Q: What is the target, and where does the binder sit?

A: It is a thioredoxin from Magnetococcaceae. The site spans exposed strands, part of a helix and the adjoining loop.

Q: Here is the target sequence: MGYIEDITELQFENRVLDVGQPVLVKFWAEWCGNSRRMIPVLEEVAQQIHPAVQVVRMNIDHSPNLPGRFGVRGVPVFMLFDQGRIRDLRTGVMDEGEFTQWVEALIG

And here is the starting minibinder, 68 residues long: MSEAERRGRAAAEEIVRKGKEKGLSPEEVLVVFQEFYAEEAARTGDEEYLEELKRIFLELLNEYMEEQ

Predicted structure:
Amino acid sequence: MGYIEDITELQFENRVLDVGQPVLVKFWAEWCGNSRRMIPVLEEVAQQIHPAVQVVRMNIDHSPNLPGRFGVRGVPVFMLFDQGRIRDLRTGVMDEGEFTQWVEALIG
Amino acid sequence: MSEAERRGRAAAEEIVRKGKEKGLSPEEVLVVFQEFYAEEAARTGDEEYLEELKRIFLELLNEYMEEQ
């Protein structure tokens, strides 16, 4: 994905928390159809909000501790971080319009 | 202050207060909130209350994180 970085649990602090601009994090898993359905939506949204918001994703099966520490039980989950603070979170699918409106309202 | 805001604030404050009493980290408090939020969404379906609860909880959670 050109505008979406895959990150590991070890990269979370310096790619998400210690970043000077907003970061949208998607928690996802390959086994979840809803998570996979969101792939093209997230790609489009990431392109639209680049470079103002960085977009990363974390595969919960490859990250044994962090998803649980943020209360991520099912996927997909989207969290918007800004200056290390959690601005908002949403669970489940969103179409492109809903997703874009959600992110733009938070960064606007 | 709206009734939704009043109810949301009371619930958000209680979650953070109890978490602090139990020595839970901000991350552990977030886990507690997520479970409570899902239960409240199923029980009430009150969108205004739920949004106020989440908004206020995140304010308090961020403050707790900064205290650490």

How certain are the answers?

A: Structures and binding effects alike are computed, not measured, and could be mistaken.

Q: Binder K54 forms a salt bridge with target D88, and K54 and N62 hydrogen-bond to the target backbone at L89 and I86, respectively. Should we expect K54R with N62M to improve the binder?

A: No, expect a large decline. The mutant has no reliable docking position. Methionine cannot replace asparagine's side-chain hydrogen bond, which may matter, though arginine could also contribute.

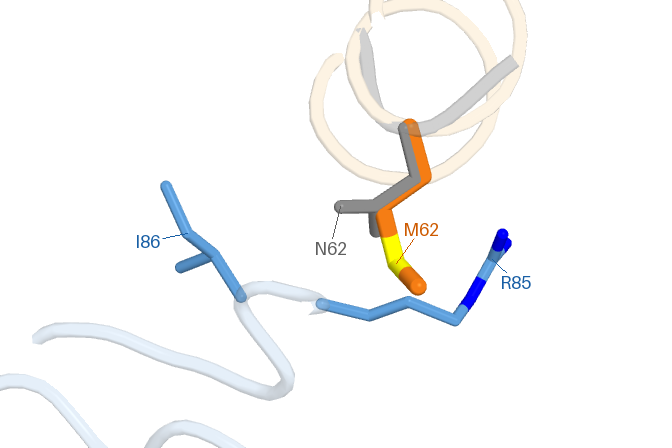
N62M is overlaid on the earlier pose beside target R85 and I86, with the old side chain gray, the new one orange and target residues blue. These views use one predicted model apiece and draw its polar contacts as dashes; the description keeps to bonds found in a majority of the models.

Q: Binder E27 pairs with target R69, and L30 rests against target F70. What happens with E27D and L30M?

A: Predicted binding stays put, so the starting design remains the current lead. D27 keeps the salt bridge, while M30 reaches target L89 as well as F70. Both preserve their position's chemistry, which probably explains the tolerance.

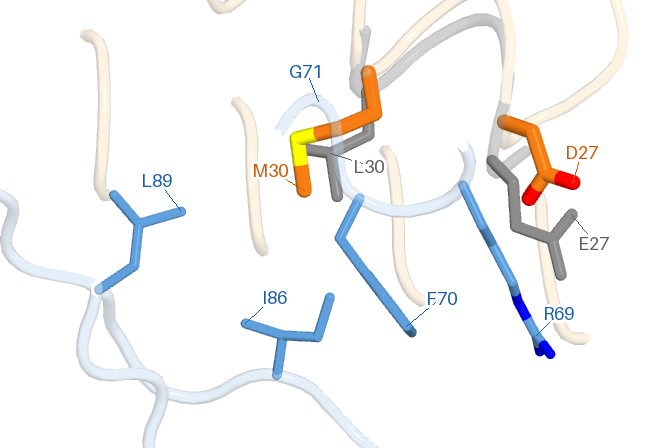
E27D and L30M appear with target R69, F70 and L89.

Q: Binder Q34 grazes target F70, G71 and L89, while N62 lies against target R85. Are Q34T and N62Y bad news?

A: Yes, predicted binding falls, and no clear pose emerges. Tyrosine may be too bulky to reproduce asparagine's bond to the target backbone, but its effect is not isolated.

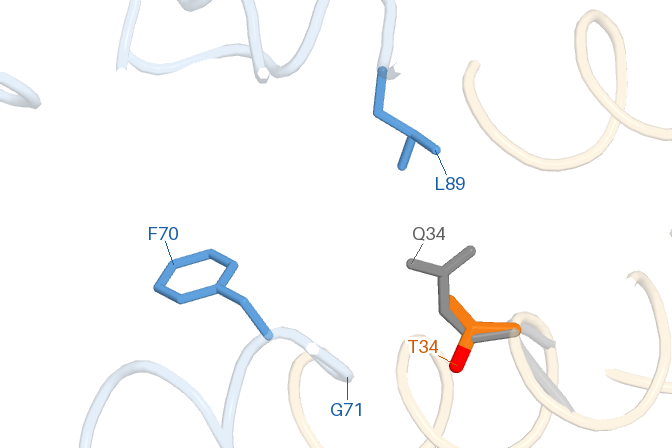
Q34T is overlaid on the earlier pose near target F70, G71 and L89.

Q: Binder L30 meets target F70, L58 covers target I86 and D88, and L61 brushes I86. Should L30M, L58F and L61N help?

A: No, expect a decline. M30 keeps F70, F58 spreads across target I86 through L89, and N61 has no stable contact. Binder N62 gains packing against I86, but K54 loses its bond to the L89 backbone. The larger ring may disturb the fit along this strand.

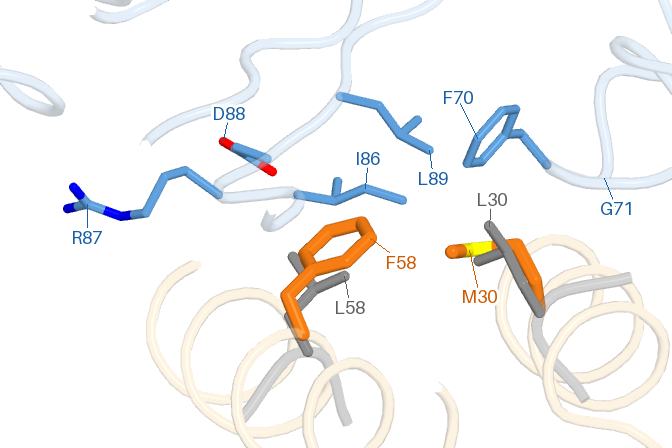
L58F and L30M appear with target F70, I86, D88 and L89.

Q: What happens if L30R and L58H replace those leucines against target F70, I86 and D88?

A: Predicted binding drops sharply, with no dependable pose. Charged or polar groups probably lose favorable contact with water when pressed into places that suit leucine.

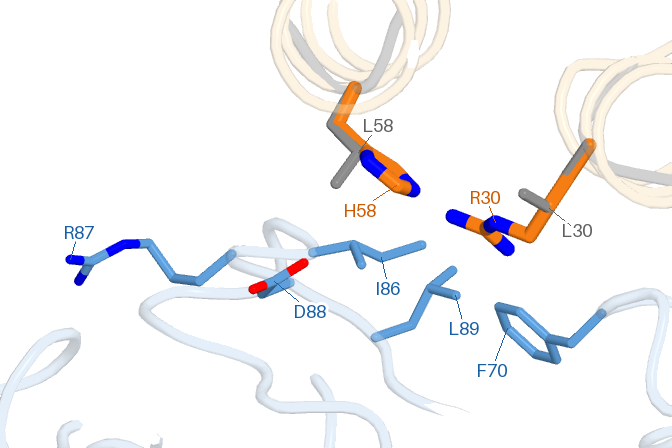
L30R and L58H are overlaid on the earlier pose near target F70, I86 and D88.

Q: Binder E27 pairs with target R69, and L61 skims target I86. Would E27F with L61K hurt?

A: Yes, binding is expected to weaken, and the placement becomes uncertain. Phenylalanine cannot form the salt bridge, and lysine brings charge near a nonpolar side chain. Either could be responsible.

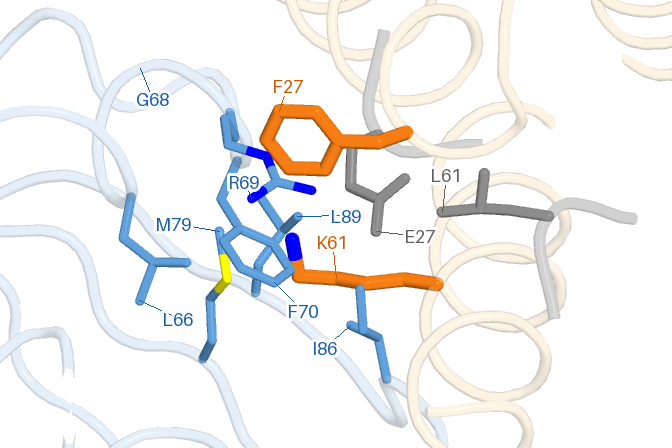
E27F and L61K are overlaid on the earlier pose near target R69, F70 and I86.

Q: Binder V31 sits against target G71, while E63 has no consistent partner. Should we expect a gain from V31A and E63D?

A: Yes, improvement is expected, and this becomes the current lead. A31 only brushes the target, while D63 forms a salt bridge with target R85. Binder E27 gains contact with target F70, although E35 loses its bridge to target R73. Alanine may let the helix settle differently, or aspartate may place its charge better; their contributions cannot be separated.

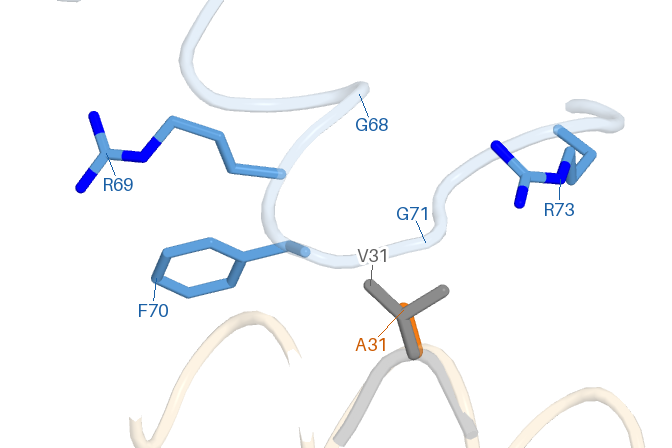
V31A appears with target R69, F70, G71 and R73.

Q: Binder E27 and K54 pair with target R69 and D88, and E59 grazes target R85. What happens with E27K, K54F and E59D?

A: Modelled binding decreases greatly, leaving no trustworthy pose. The likely cause is removing both charge pairs while putting a positive lysine beside R69.

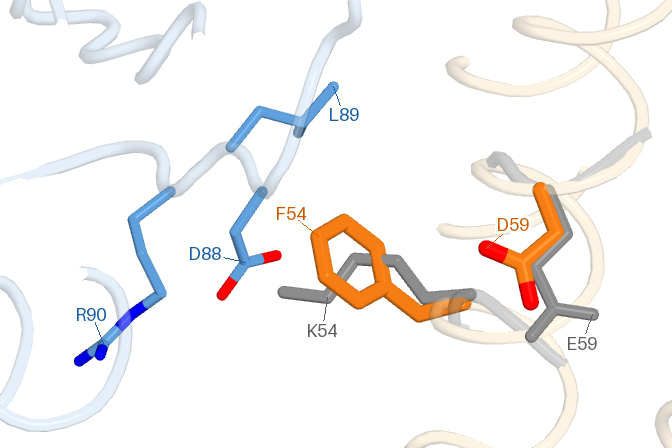
K54F and E59D are overlaid on the earlier pose with target D88, L89 and R90.

Q: Binder L30 contacts target F70, A31 skims target R69 through G71, and E59 brushes target R85. Are L30M, A31K and E59S bad news?

A: Yes, the prediction is weaker binding. M30 adds target L89, K31 grazes target G68 and G71, and S59 stays marginal. Binder E27 loses its packing against F70, perhaps because lysine needs more room than alanine.

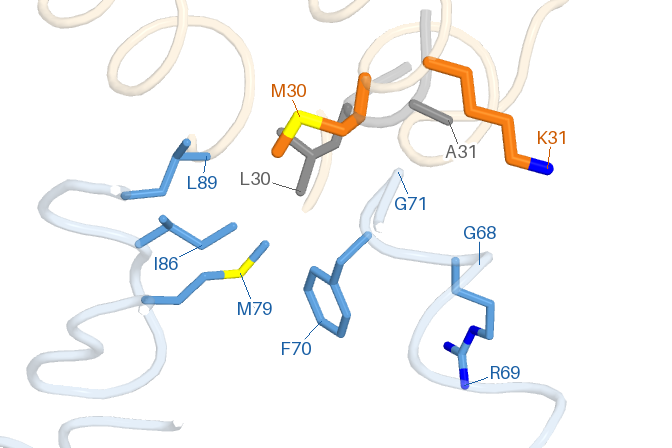
L30M and A31K appear with target G68, F70, G71 and L89.

Q: Binder E28 lightly touches target R69, and L58 lies over target I86 and D88. Should E28R and L58Q improve things?

A: No, expect a steep decline, with no convincing placement. Glutamine probably covers I86 less favorably than leucine, and the new arginine may repel R69.

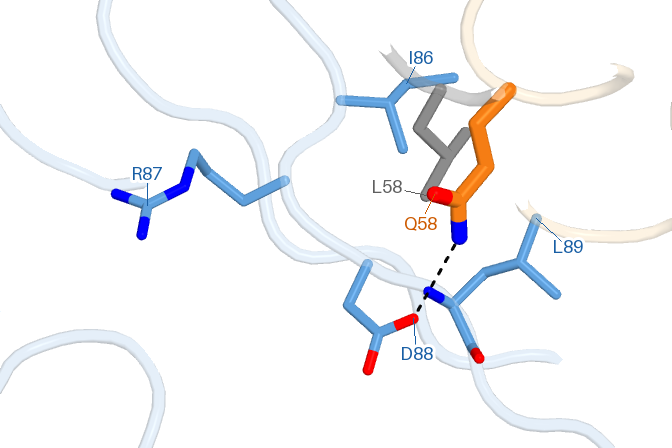
L58Q appears with target I86, R87, D88 and L89.

Q: Binder A31 lightly meets the target around F70, and N62 bonds to the backbone of target I86. What happens with A31S and N62Y?

A: Predicted binding falls sharply, and the binder docks differently. S31 has no lasting contact, while Y62 bonds to the backbone of target F70 and touches G71, L89 and T91. These contacts apparently cannot compensate for abandoning the original arrangement.

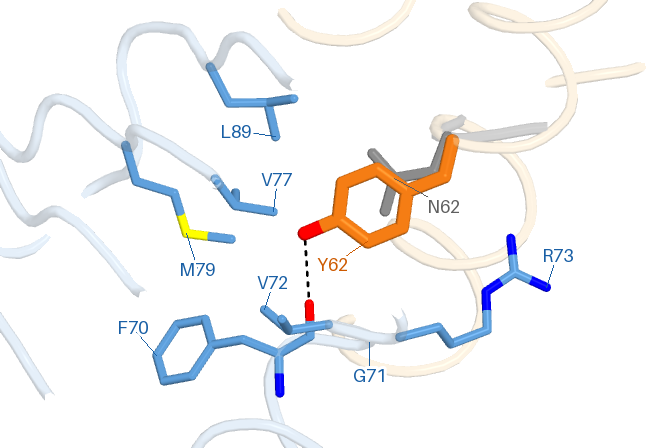
N62Y appears near target F70, G71 and L89, with the old binder overlaid on the new pose.

Q: Binder E27 meets target R69 and F70, and L58 meets target I86 and D88. Would E27R and L58W do harm?

A: Yes, binding is predicted to decline. The pose shifts, with R27 against target G71 and W58 spanning I86 through L89 and hydrogen-bonding to D88. The R69 salt bridge disappears, as do binder L30's contact with F70 and K54's backbone bond. Charge reversal and added bulk may both displace the binder.

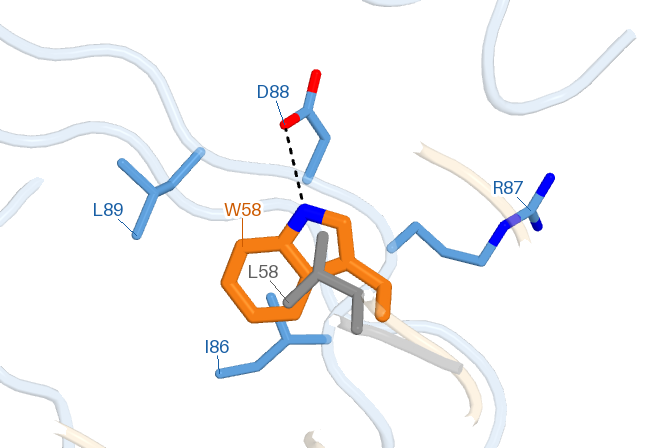
L58W appears with target I86, R87, D88 and L89.

Q: Binder E27 touches target R69 and F70, while E28 only grazes R69. Should we expect E27D and E28L to help?

A: No, expect a decline. D27 keeps the salt bridge but loses F70, L28 remains peripheral, and binder E35 regains target R73. Since E27D is tolerated alongside L30M, losing the negative charge at 28 is a plausible cause, though the contacts do not settle it.

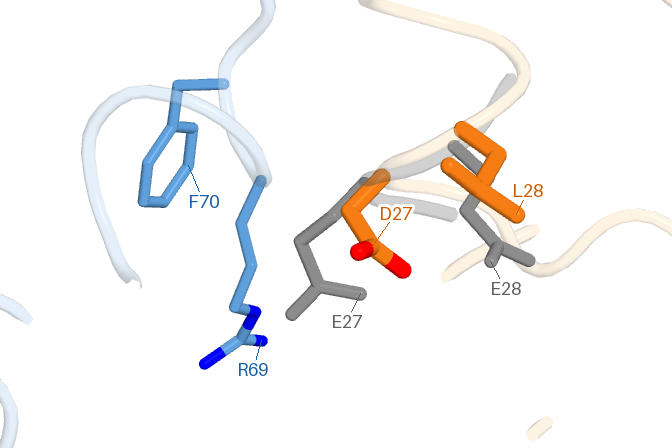
E27D and E28L appear beside target R69 and F70.

Q: In the current lead, L30 rests on target F70, and Q34 hydrogen-bonds to that residue's backbone. What happens with L30M and Q34M?

A: Predicted binding increases, making this the current lead. M30 contacts target F70 and M79, while M34 lies against target G71 and L89. Nonpolar packing seems to outweigh the lost hydrogen bond. Earlier mutants with L30M show no gain, which points toward Q34M without isolating it.

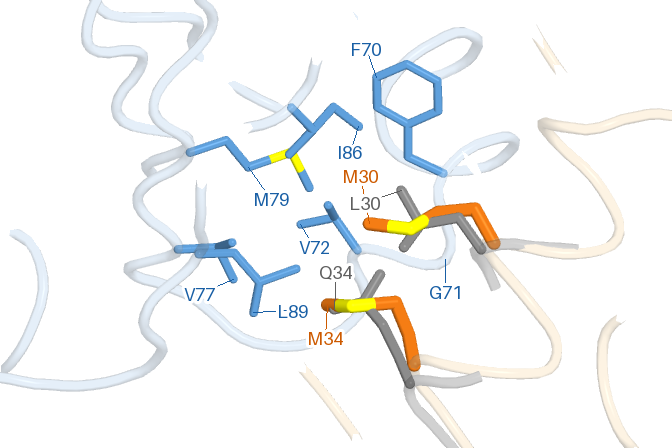
Q34M and L30M appear with target F70, G71, M79 and L89.

Q: Binder E27 lies against target R69 and F70, and M34 against target G71 and L89. Are E27V and M34I bad news?

A: Yes, a large loss is predicted. The binder shifts, leaving V27 on F70 and G71, and I34 on L89 alone. Binder L61 gains target I86, but M30 loses F70. Valine lacks the charge to attract R69, and branched isoleucine probably lacks methionine's reach.

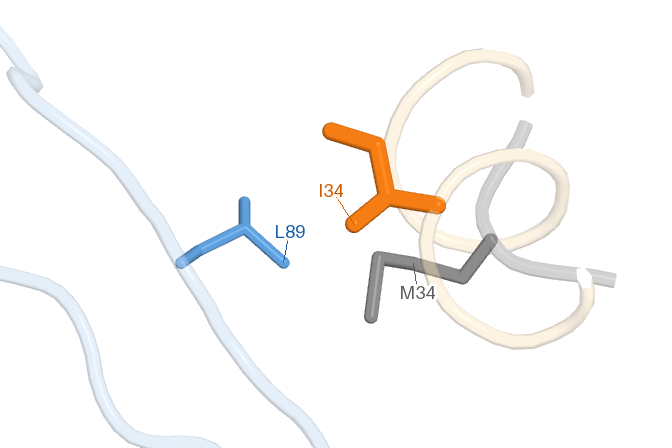
M34I appears beside target L89, with the old binder overlaid on the new pose.

Q: Binder E27 contacts target R69 and F70, M30 contacts target F70 and M79, and A38 has no regular partner. Should E27D, M30L and A38P improve the binder?

A: Yes, improvement is expected, and this becomes the current lead. D27 forms a salt bridge with R69, and both D27 and L30 touch F70. Binder F33 gains target L89, and M34 gains target V77. P38 makes no stable contact, but proline can bend a helix and might reposition its neighbors. No single substitution can take the credit.

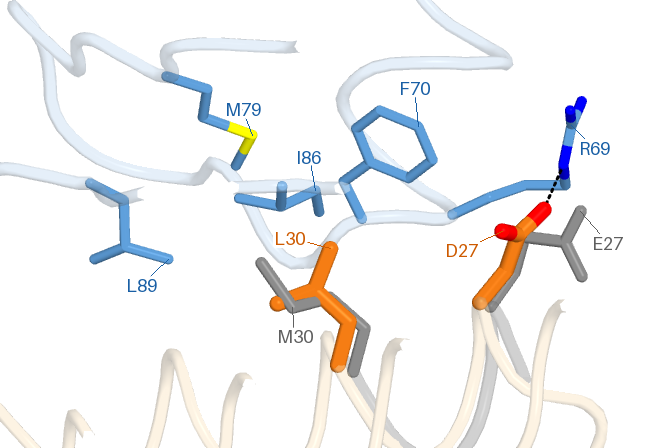
M30L and E27D appear with target R69, F70 and M79.

Q: Binder L30 rests on target F70, E59 skims target R85, and D63 pairs with R85. What happens with L30N, E59K and D63M?

A: Computed binding drops steeply, and no reliable pose remains. Asparagine probably suits the aromatic ring poorly, while the other substitutions remove negative charge around R85.

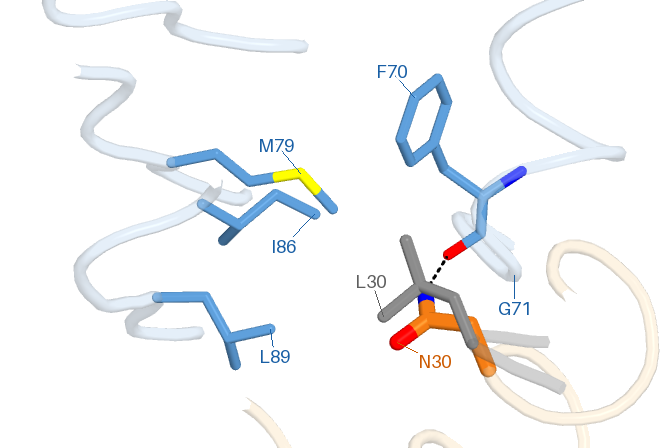
L30N appears with target F70, M79 and L89.

Q: Binder M34 contacts target G71, V77 and L89, while M65 brushes target G84 through I86. Would M34H and M65Y hurt?

A: Yes, predicted binding is much weaker. H34 keeps G71 and L89 but loses V77, and Y65 only grazes target F70 and I86. Binder F33 and K54 both lose packing against L89. A rigid, polar histidine may fit this hydrophobic patch poorly, though tyrosine could share the blame.

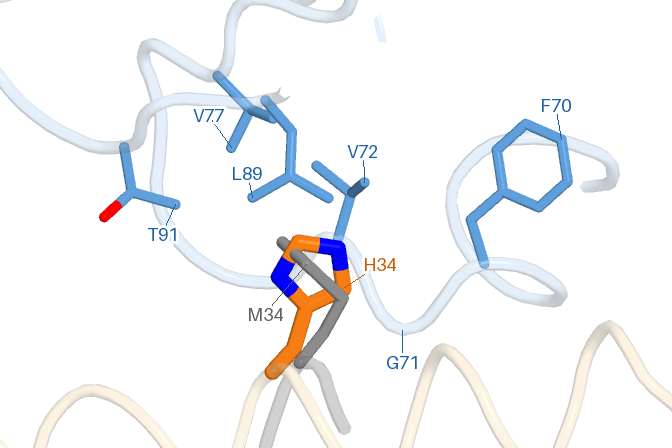
M34H appears with target G71, V77 and L89.

Q: Which design comes out best overall?

A: The current lead, carrying E27D, V31A, Q34M, A38P and E63D, is predicted to be far better than the start. Its sequence is: MSEAERRGRAAAEEIVRKGKEKGLSPDEVLAVFMEFYPEEAARTGDEEYLEELKRIFLELLNDYMEEQ

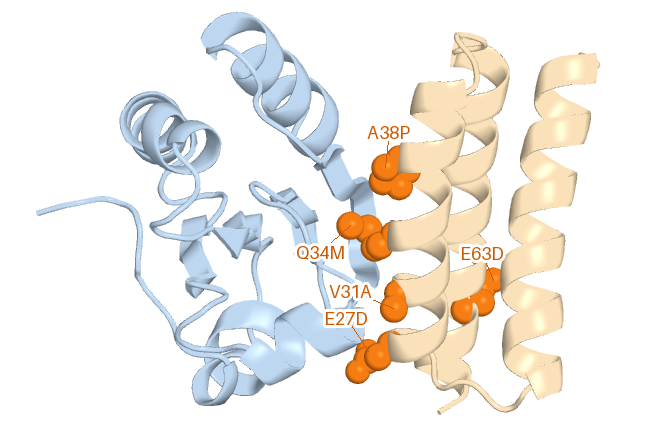
The final complex shows the target in pale blue and the binder in pale orange, with side chains that differ from the start as orange spheres.

Q: What does this target want from a binder?

A: The predictions favor a nonpolar center flanked by matched charges. On the binder's second helix, that means leucine or methionine at 30 against target F70, F33 against target L89, and flexible M34 reaching target G71, V77 and L89. An acid at 27 complements target R69, and small alanine suits 31.

On the third helix, they favor L58 over target I86 and D88, with K54 and N62 hydrogen-bonding to the strand's backbone. K54 also pairs with D88, while binder D63 and E66 pair with target R85.

They disfavor mutants that remove those charge pairs, put polar residues at 30 or 58, or place aromatic rings at 58 or 62, even when contacts broaden. Because the substitutions come in combinations, each preference remains an inference.